The surface covered by the binder was a patch of strands bearing aromatic and aliphatic side chains, together with an adjoining loop that offered both rings and hydrogen-bonding groups. It belonged to a bacterial DUF2591 domain-containing protein, and the binder was a 73-residue minibinder that met it with two helices.

Target sequence: MTDLIEVKTADLTGHALDWAVAQAEGLEVFLVGPQYHVPWRVFWKKRGQALQWDVLYNPHEDWALGGLLIEKNMVSLHCPQSTDDVWAAWVITDKGEFCQPGDTALVAACRAIVSAKLGDTVQVPKELMP

Starting binder sequence: QLRAEDLSPQDGAALYFFKQATKAIARGRASEDQLKYFPDYEADMKAKGMLQLLTPEERENYRIAAAEIRRRQ

Every structure and binding outcome here was predicted by computation, not measured.

On the binder's first helix, P9 lay against target F30, A13 against V32 and F43, and A14 against Y36. Binder Y16 and F17 shared target F43, and Q10 made a backbone hydrogen bond to target Q35. From the second helix, Y37 met target H37, while Y41 and D44 met target Y36. Each variant was compared with the reference, meaning the best design up to that point, initially the starting binder.

The predicted effect of Y16→N on binding was detrimental. In the reference, this first-helix tyrosine rested on the target's strand residues F43, V55 and L56. The variant could not be placed reliably on the target, so its contacts were unknown. Asparagine is short and polar, and probably could not cover the hydrophobic patch that the ring had spanned.

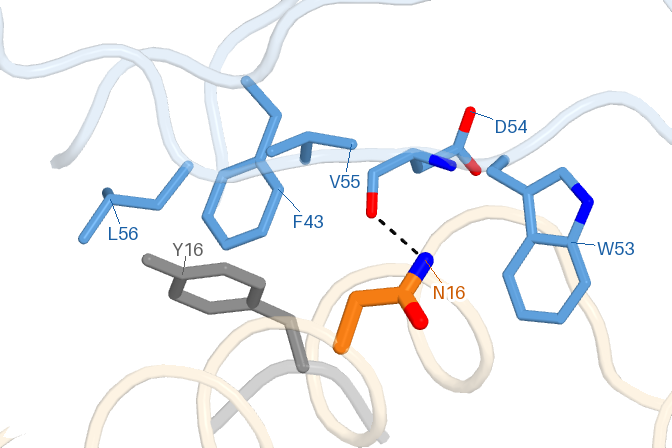
Close-up of Y16→N, with the old side chain in gray, the new one in orange and target residues, including F43, V55 and L56, in blue. Dashes in these pictures mark polar contacts in a single prediction; the discussion ignores those that don't recur across predictions.

For binding to the target, F17→L was computed to be harmful. The phenylalanine, next along the first helix, had contacted target V38 and F43, where loop and strand came together. No trustworthy bound structure emerged with leucine. Because leucine is also hydrophobic, the loss suggested that this site needed the reach or flat face of a ring.

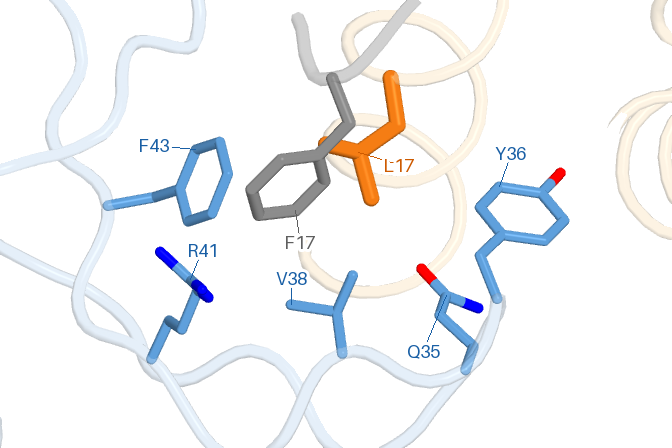
The F17→L edit, with target Q35, Y36, V38, R41 and F43.

The computed verdict on Q10→Y was reduced binding. The first-helix glutamine had held target Q35 through a backbone hydrogen bond, and the variant's position on the target was uncertain. Such a bond does not require a particular side chain, so the bulky, rigid ring may instead have fitted poorly beside the target loop.

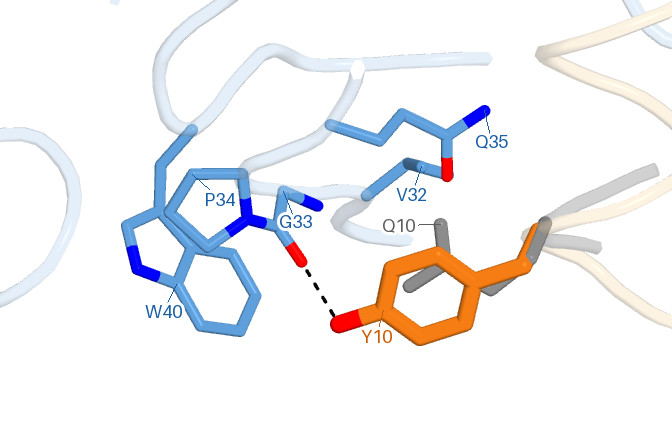
The Q10→Y edit, with target V32, G33, P34, Q35 and W40.

With Y16→E, the binder was predicted to hold the target less tightly. Tyrosine's packing against target F43, V55 and L56 gave way to a complex too uncertain to interpret. Burying a carboxylate against nonpolar side chains is costly, and both this variant and the asparagine one were consistent with a need for a large hydrophobic surface at position 16.

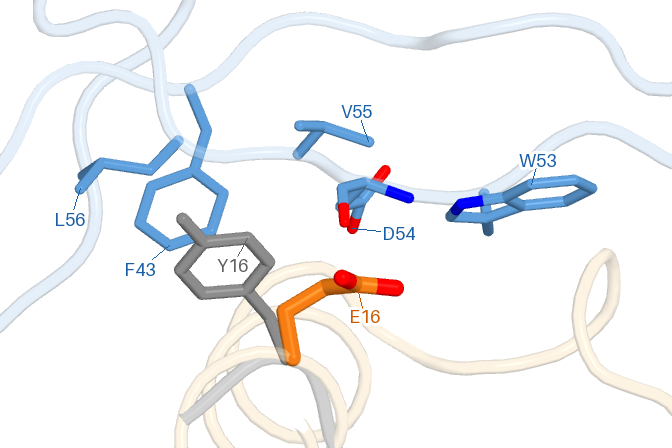
The Y16→E variant laid onto the reference pose, with target F43, W53, D54, V55 and L56.

Introducing Y37→L into the binder decreased its predicted affinity for the target. This second-helix tyrosine had leaned on H37 in the target loop, and no dependable pose was obtained for its replacement. A branched aliphatic side chain plausibly made a poorer partner for the histidine than another ring did.

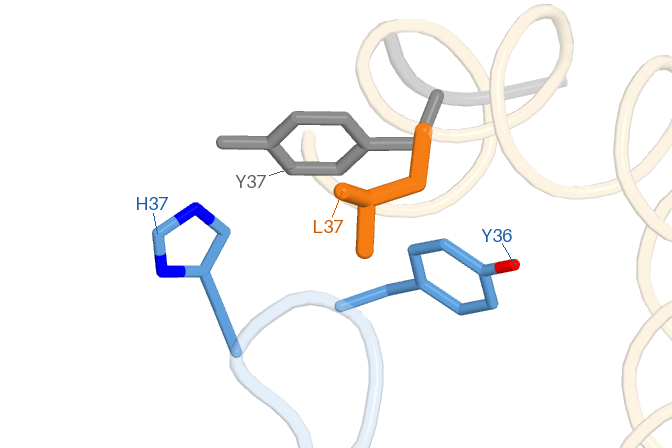
The binder's Y37→L edit, with target Y36 and H37.

The effect of Q10→N on modelled binding was unfavorable. Whether the backbone hydrogen bond to target Q35 survived could not be judged, since the variant had no well-defined placement. Asparagine keeps glutamine's amide on a chain shorter by one carbon, which hinted that reach mattered here and that polarity alone was insufficient.

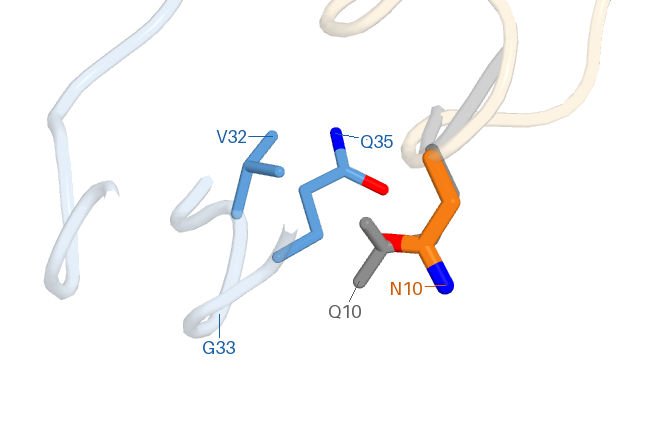
The Q10→N edit, with target V32, G33 and Q35.

For predicted binding, Q10→V was harmful. Again there was no reliable complex to compare with glutamine's backbone bond to target Q35. Valine is short, branches close to the backbone and is a relatively poor helix former. Like tyrosine and asparagine, it also lacked glutamine's long, flexible chain, a possible common cause of these losses.

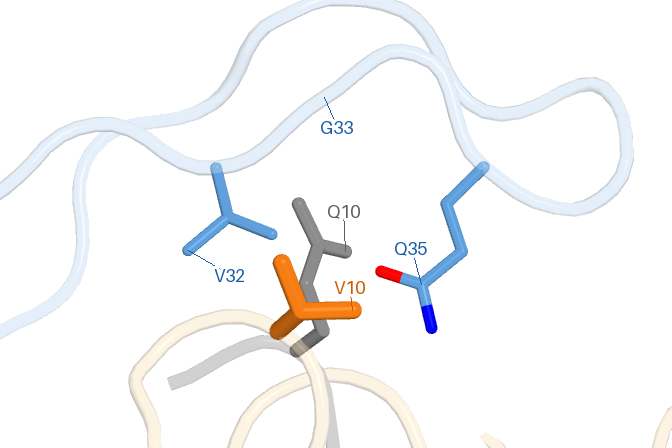
The Q10→V edit, with target V32, G33 and Q35.

The verdict on A14→M was essentially unchanged binding in the prediction, and the edit was not kept. The first-helix alanine had touched the target's Y36, whereas the methionine variant could not be positioned with confidence. A larger nonpolar side chain seemed to bring neither gain nor clear cost, but there were no dependable contacts to show why.

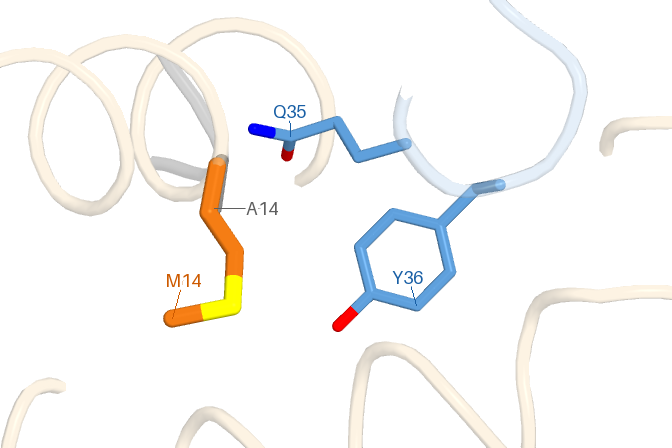
The A14→M edit, with target Q35 and Y36.

With G12→H, the binder was expected to bind less tightly. The glycine, on the first helix, had only grazed target D54, and the histidine variant's binding arrangement remained unresolved. There may have been too little room for a ring so near the target strand, although that faint contact did not establish a cause. The starting binder was still the reference.

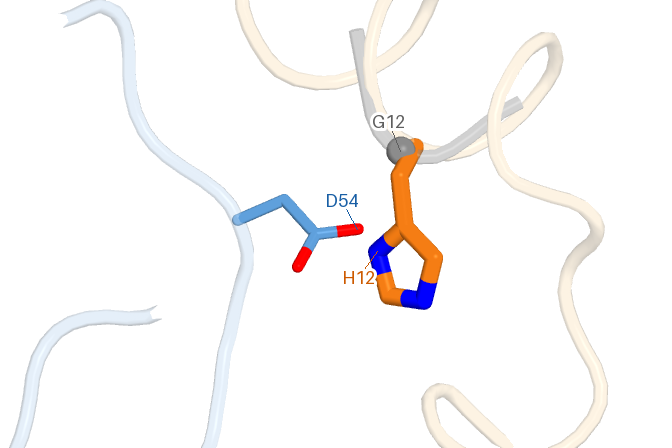
The G12→H edit, with target D54.

Introducing Q10→R greatly increased the binder's predicted affinity, and this variant became the reference. Arginine kept the backbone hydrogen bond to target Q35 and also packed against that residue. On the second helix, binder D33 gained contact with target H37, and binder D40 with target Y36.

Arginine has a long, flexible stem that can lie along a surface while its charged tip stays exposed or donates hydrogen bonds. That reach, which tyrosine, asparagine and valine could not supply in the same way, may have helped seat both helices against the target loop.

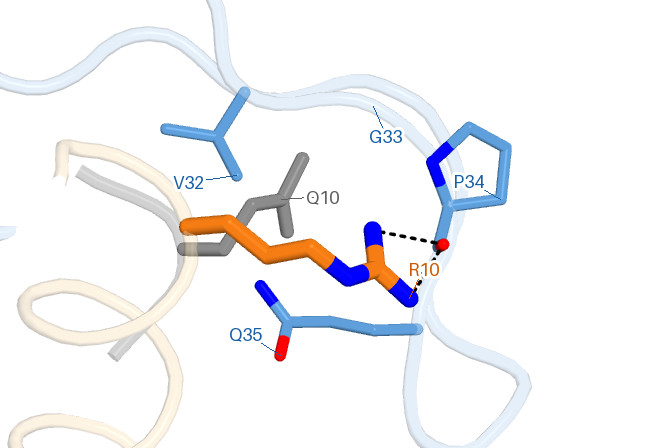
The Q10→R edit, with target V32, G33, P34 and Q35.

The computed effect of F17→Y on binding was favorable, and the edit was carried forward with R10. Tyrosine preserved phenylalanine's contacts with target V38 and F43 and extended them to Q35 and Y36, although binder D33 lost its packing on target H37. The ring apparently maintained the fit that leucine could not, while the added hydroxyl may have suited the more polar loop. No hydrogen bond from that hydroxyl was seen.

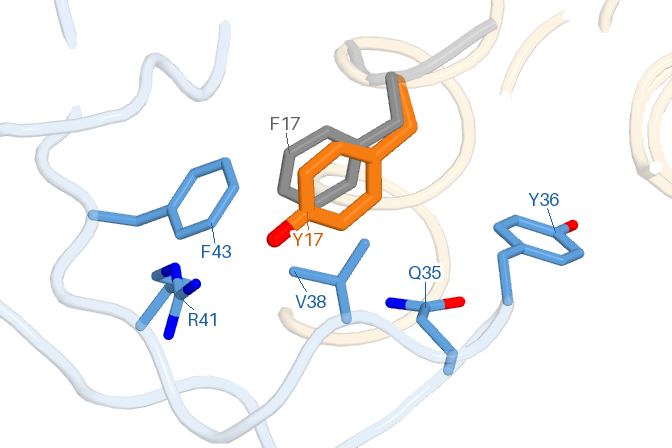
The F17→Y edit, with target Q35, Y36, V38, R41 and F43.

For binding to the target, A13→G was predicted to be severely harmful. Alanine had sat against target V32 and F43, in the middle of the first helix's binding face, and without it no credible pose was found. Removing the methyl group probably left a gap over the strands. Glycine also tends to destabilize helices, and this variant could not separate the two explanations.

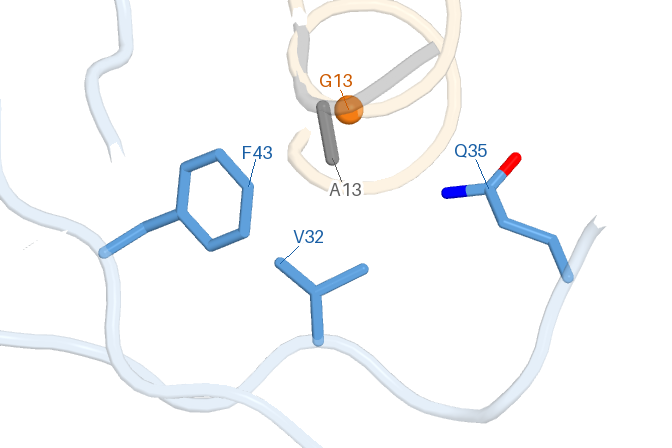
The A13→G variant laid onto the reference pose, with target V32, Q35 and F43.

The verdict on the binder's Y41→R edit was improved predicted binding, so it joined R10 and Y17 in the reference. Old and new side chains both packed against target Y36 from the second helix. Binder Y37 gained contact with Y36 as well, but binder D44 lost its hydrogen bond and packing there, and R10 lost its packing on target Q35. A more flexible side chain may have let the helix settle differently around Y36, though this mixed exchange did not clearly explain the gain.

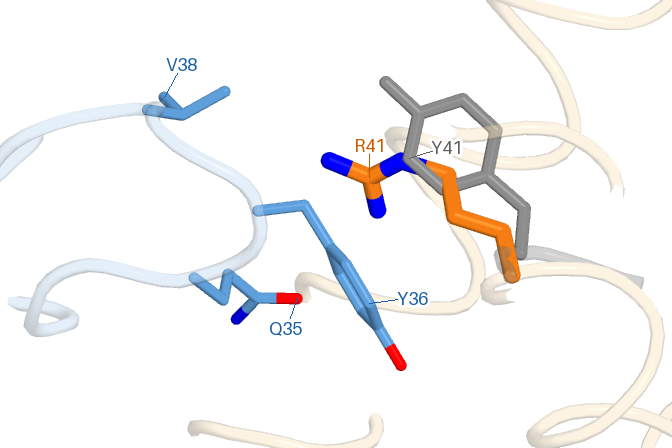
The binder's Y41→R edit, with target Q35, Y36 and V38.

With A4→K, the modelled binder appeared to bind less tightly. Alanine, in a binder loop at the edge of the interface, had only brushed target Q52, and lysine made similarly faint contact with Q52 and W53. Meanwhile, the neighboring binder residue E5 lost its packing against Q52. The longer side chain seemed to disturb an existing contact without supplying a substantial one of its own.

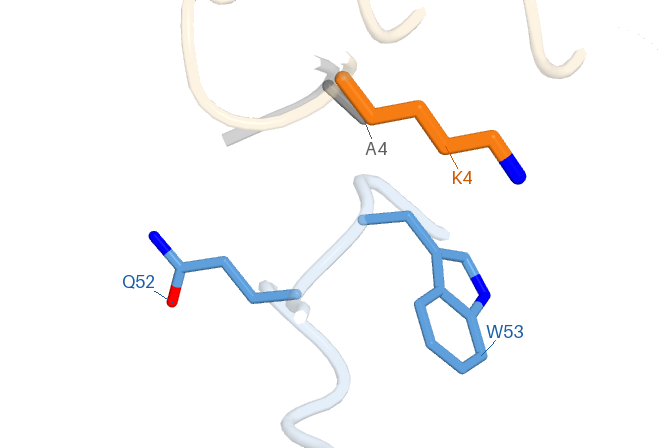
The A4→K edit, with target Q52 and W53.

Introducing D40→Q left the computed affinity about the same, and the reference retained aspartate. Both side chains lay against target Y36 from the second helix, with no contact changes elsewhere. The negative charge therefore seemed unimportant, since a neutral polar residue provided comparable packing.

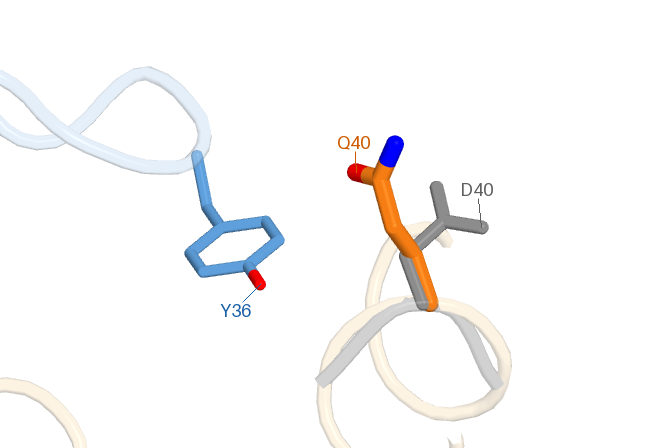
The D40→Q edit, with target Y36.

The effect of the binder's R41→M edit on predicted binding was favorable, and methionine replaced arginine in the reference. It too rested on target Y36. Binder R10 regained its packing on target Q35, and A14 and Y17 made contacts with Y36 that the R41 design lacked. In exchange, binder E5 lost contact with target Q52, and binder Y37 lost a hydrogen bond to target H37.

Methionine and arginine are both unbranched and flexible, which may explain why they outperformed tyrosine here. Methionine's further advantage plausibly came from offering the target's ring a smaller, uncharged surface.

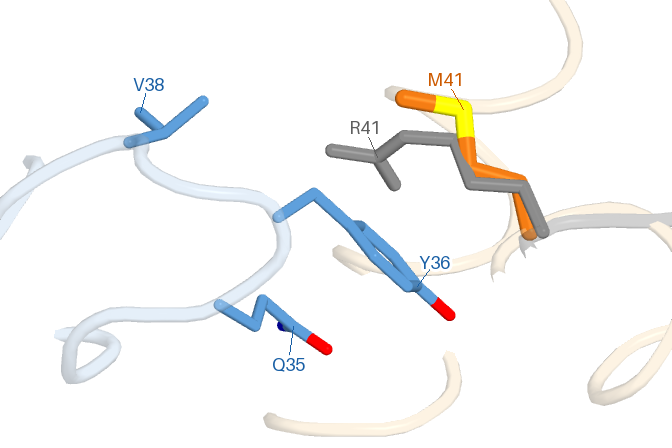
The binder's R41→M edit, with target Q35, Y36 and V38.

For binding to the target, A14→D was modelled as harmful, and it was not kept. Aspartate retained alanine's contact with target Y36 and added a hydrogen bond to Q35. However, binder R10 lost its backbone hydrogen bond to that same Q35, and binder D44 lost its packing on Y36. The new bond apparently did not repay those losses or the cost of partly burying a charge. Methionine's neutral result, albeit in an earlier reference, suggested that charge was more of a problem here than size.

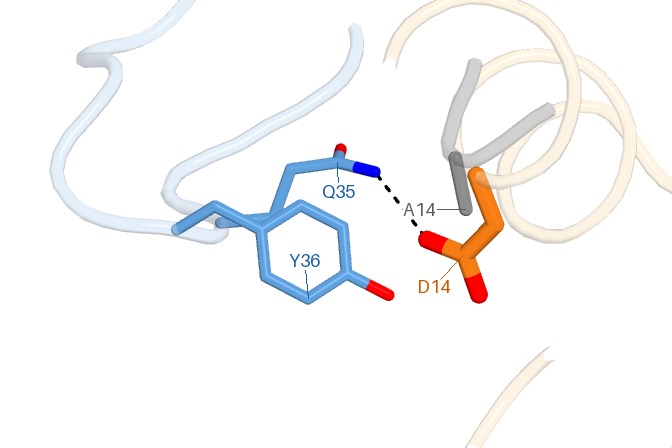
The A14→D edit, with target Q35 and Y36.

The best design of the series carried Q10→R + F17→Y + Y41→M relative to the start. It was predicted to bind far better than the starting binder, and its interface was modelled with confidence.

Final binder sequence: QLRAEDLSPRDGAALYYFKQATKAIARGRASEDQLKYFPDMEADMKAKGMLQLLTPEERENYRIAAAEIRRRQ

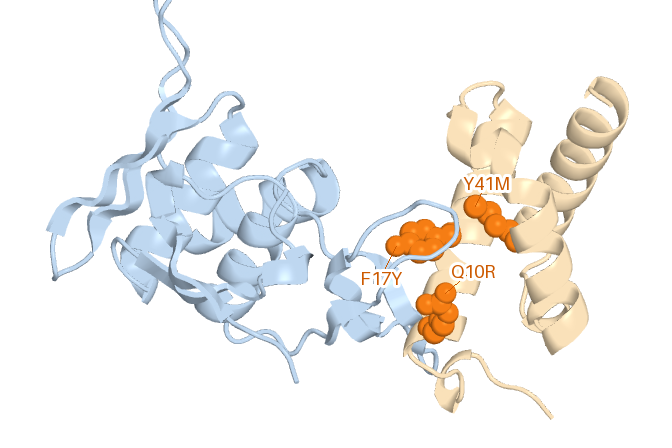
The whole final complex, with the target in pale blue, the binder in pale orange and the changed side chains R10, Y17 and M41 as orange spheres.

Over the target's strands, the predictions favored close nonpolar packing from the first helix. Binder A13 supplied a methyl group against V32 and F43, and Y16 a broad ring over F43, V55 and L56, while P9, which was never varied, covered F30. Position 17 did best with tyrosine, bridging target F43 and the loop residues Q35, Y36 and V38. The largest predicted gain came from arginine at position 10, which in the final model packed on target Q35, kept its backbone hydrogen bond there and also bonded to the backbone of P34.

At the target's loop, the predictions favored surrounding Y36 with binder A14, Y17, Y37, D40, M41 and D44, the last providing a hydrogen bond. Flexible, nonpolar methionine was the best residue tried at binder position 41, and position 40 accepted aspartate or glutamine. Target H37 was held by the ring of binder Y37 and by a hydrogen bond and packing from D33.

The choices to avoid, by the same predictions, were glycine at binder position 13 above all, asparagine or glutamate at 16, and leucine in place of the rings at 17 and 37. Short or rigid side chains at 10, histidine at 12, aspartate at 14 and lysine at 4 were also disfavored.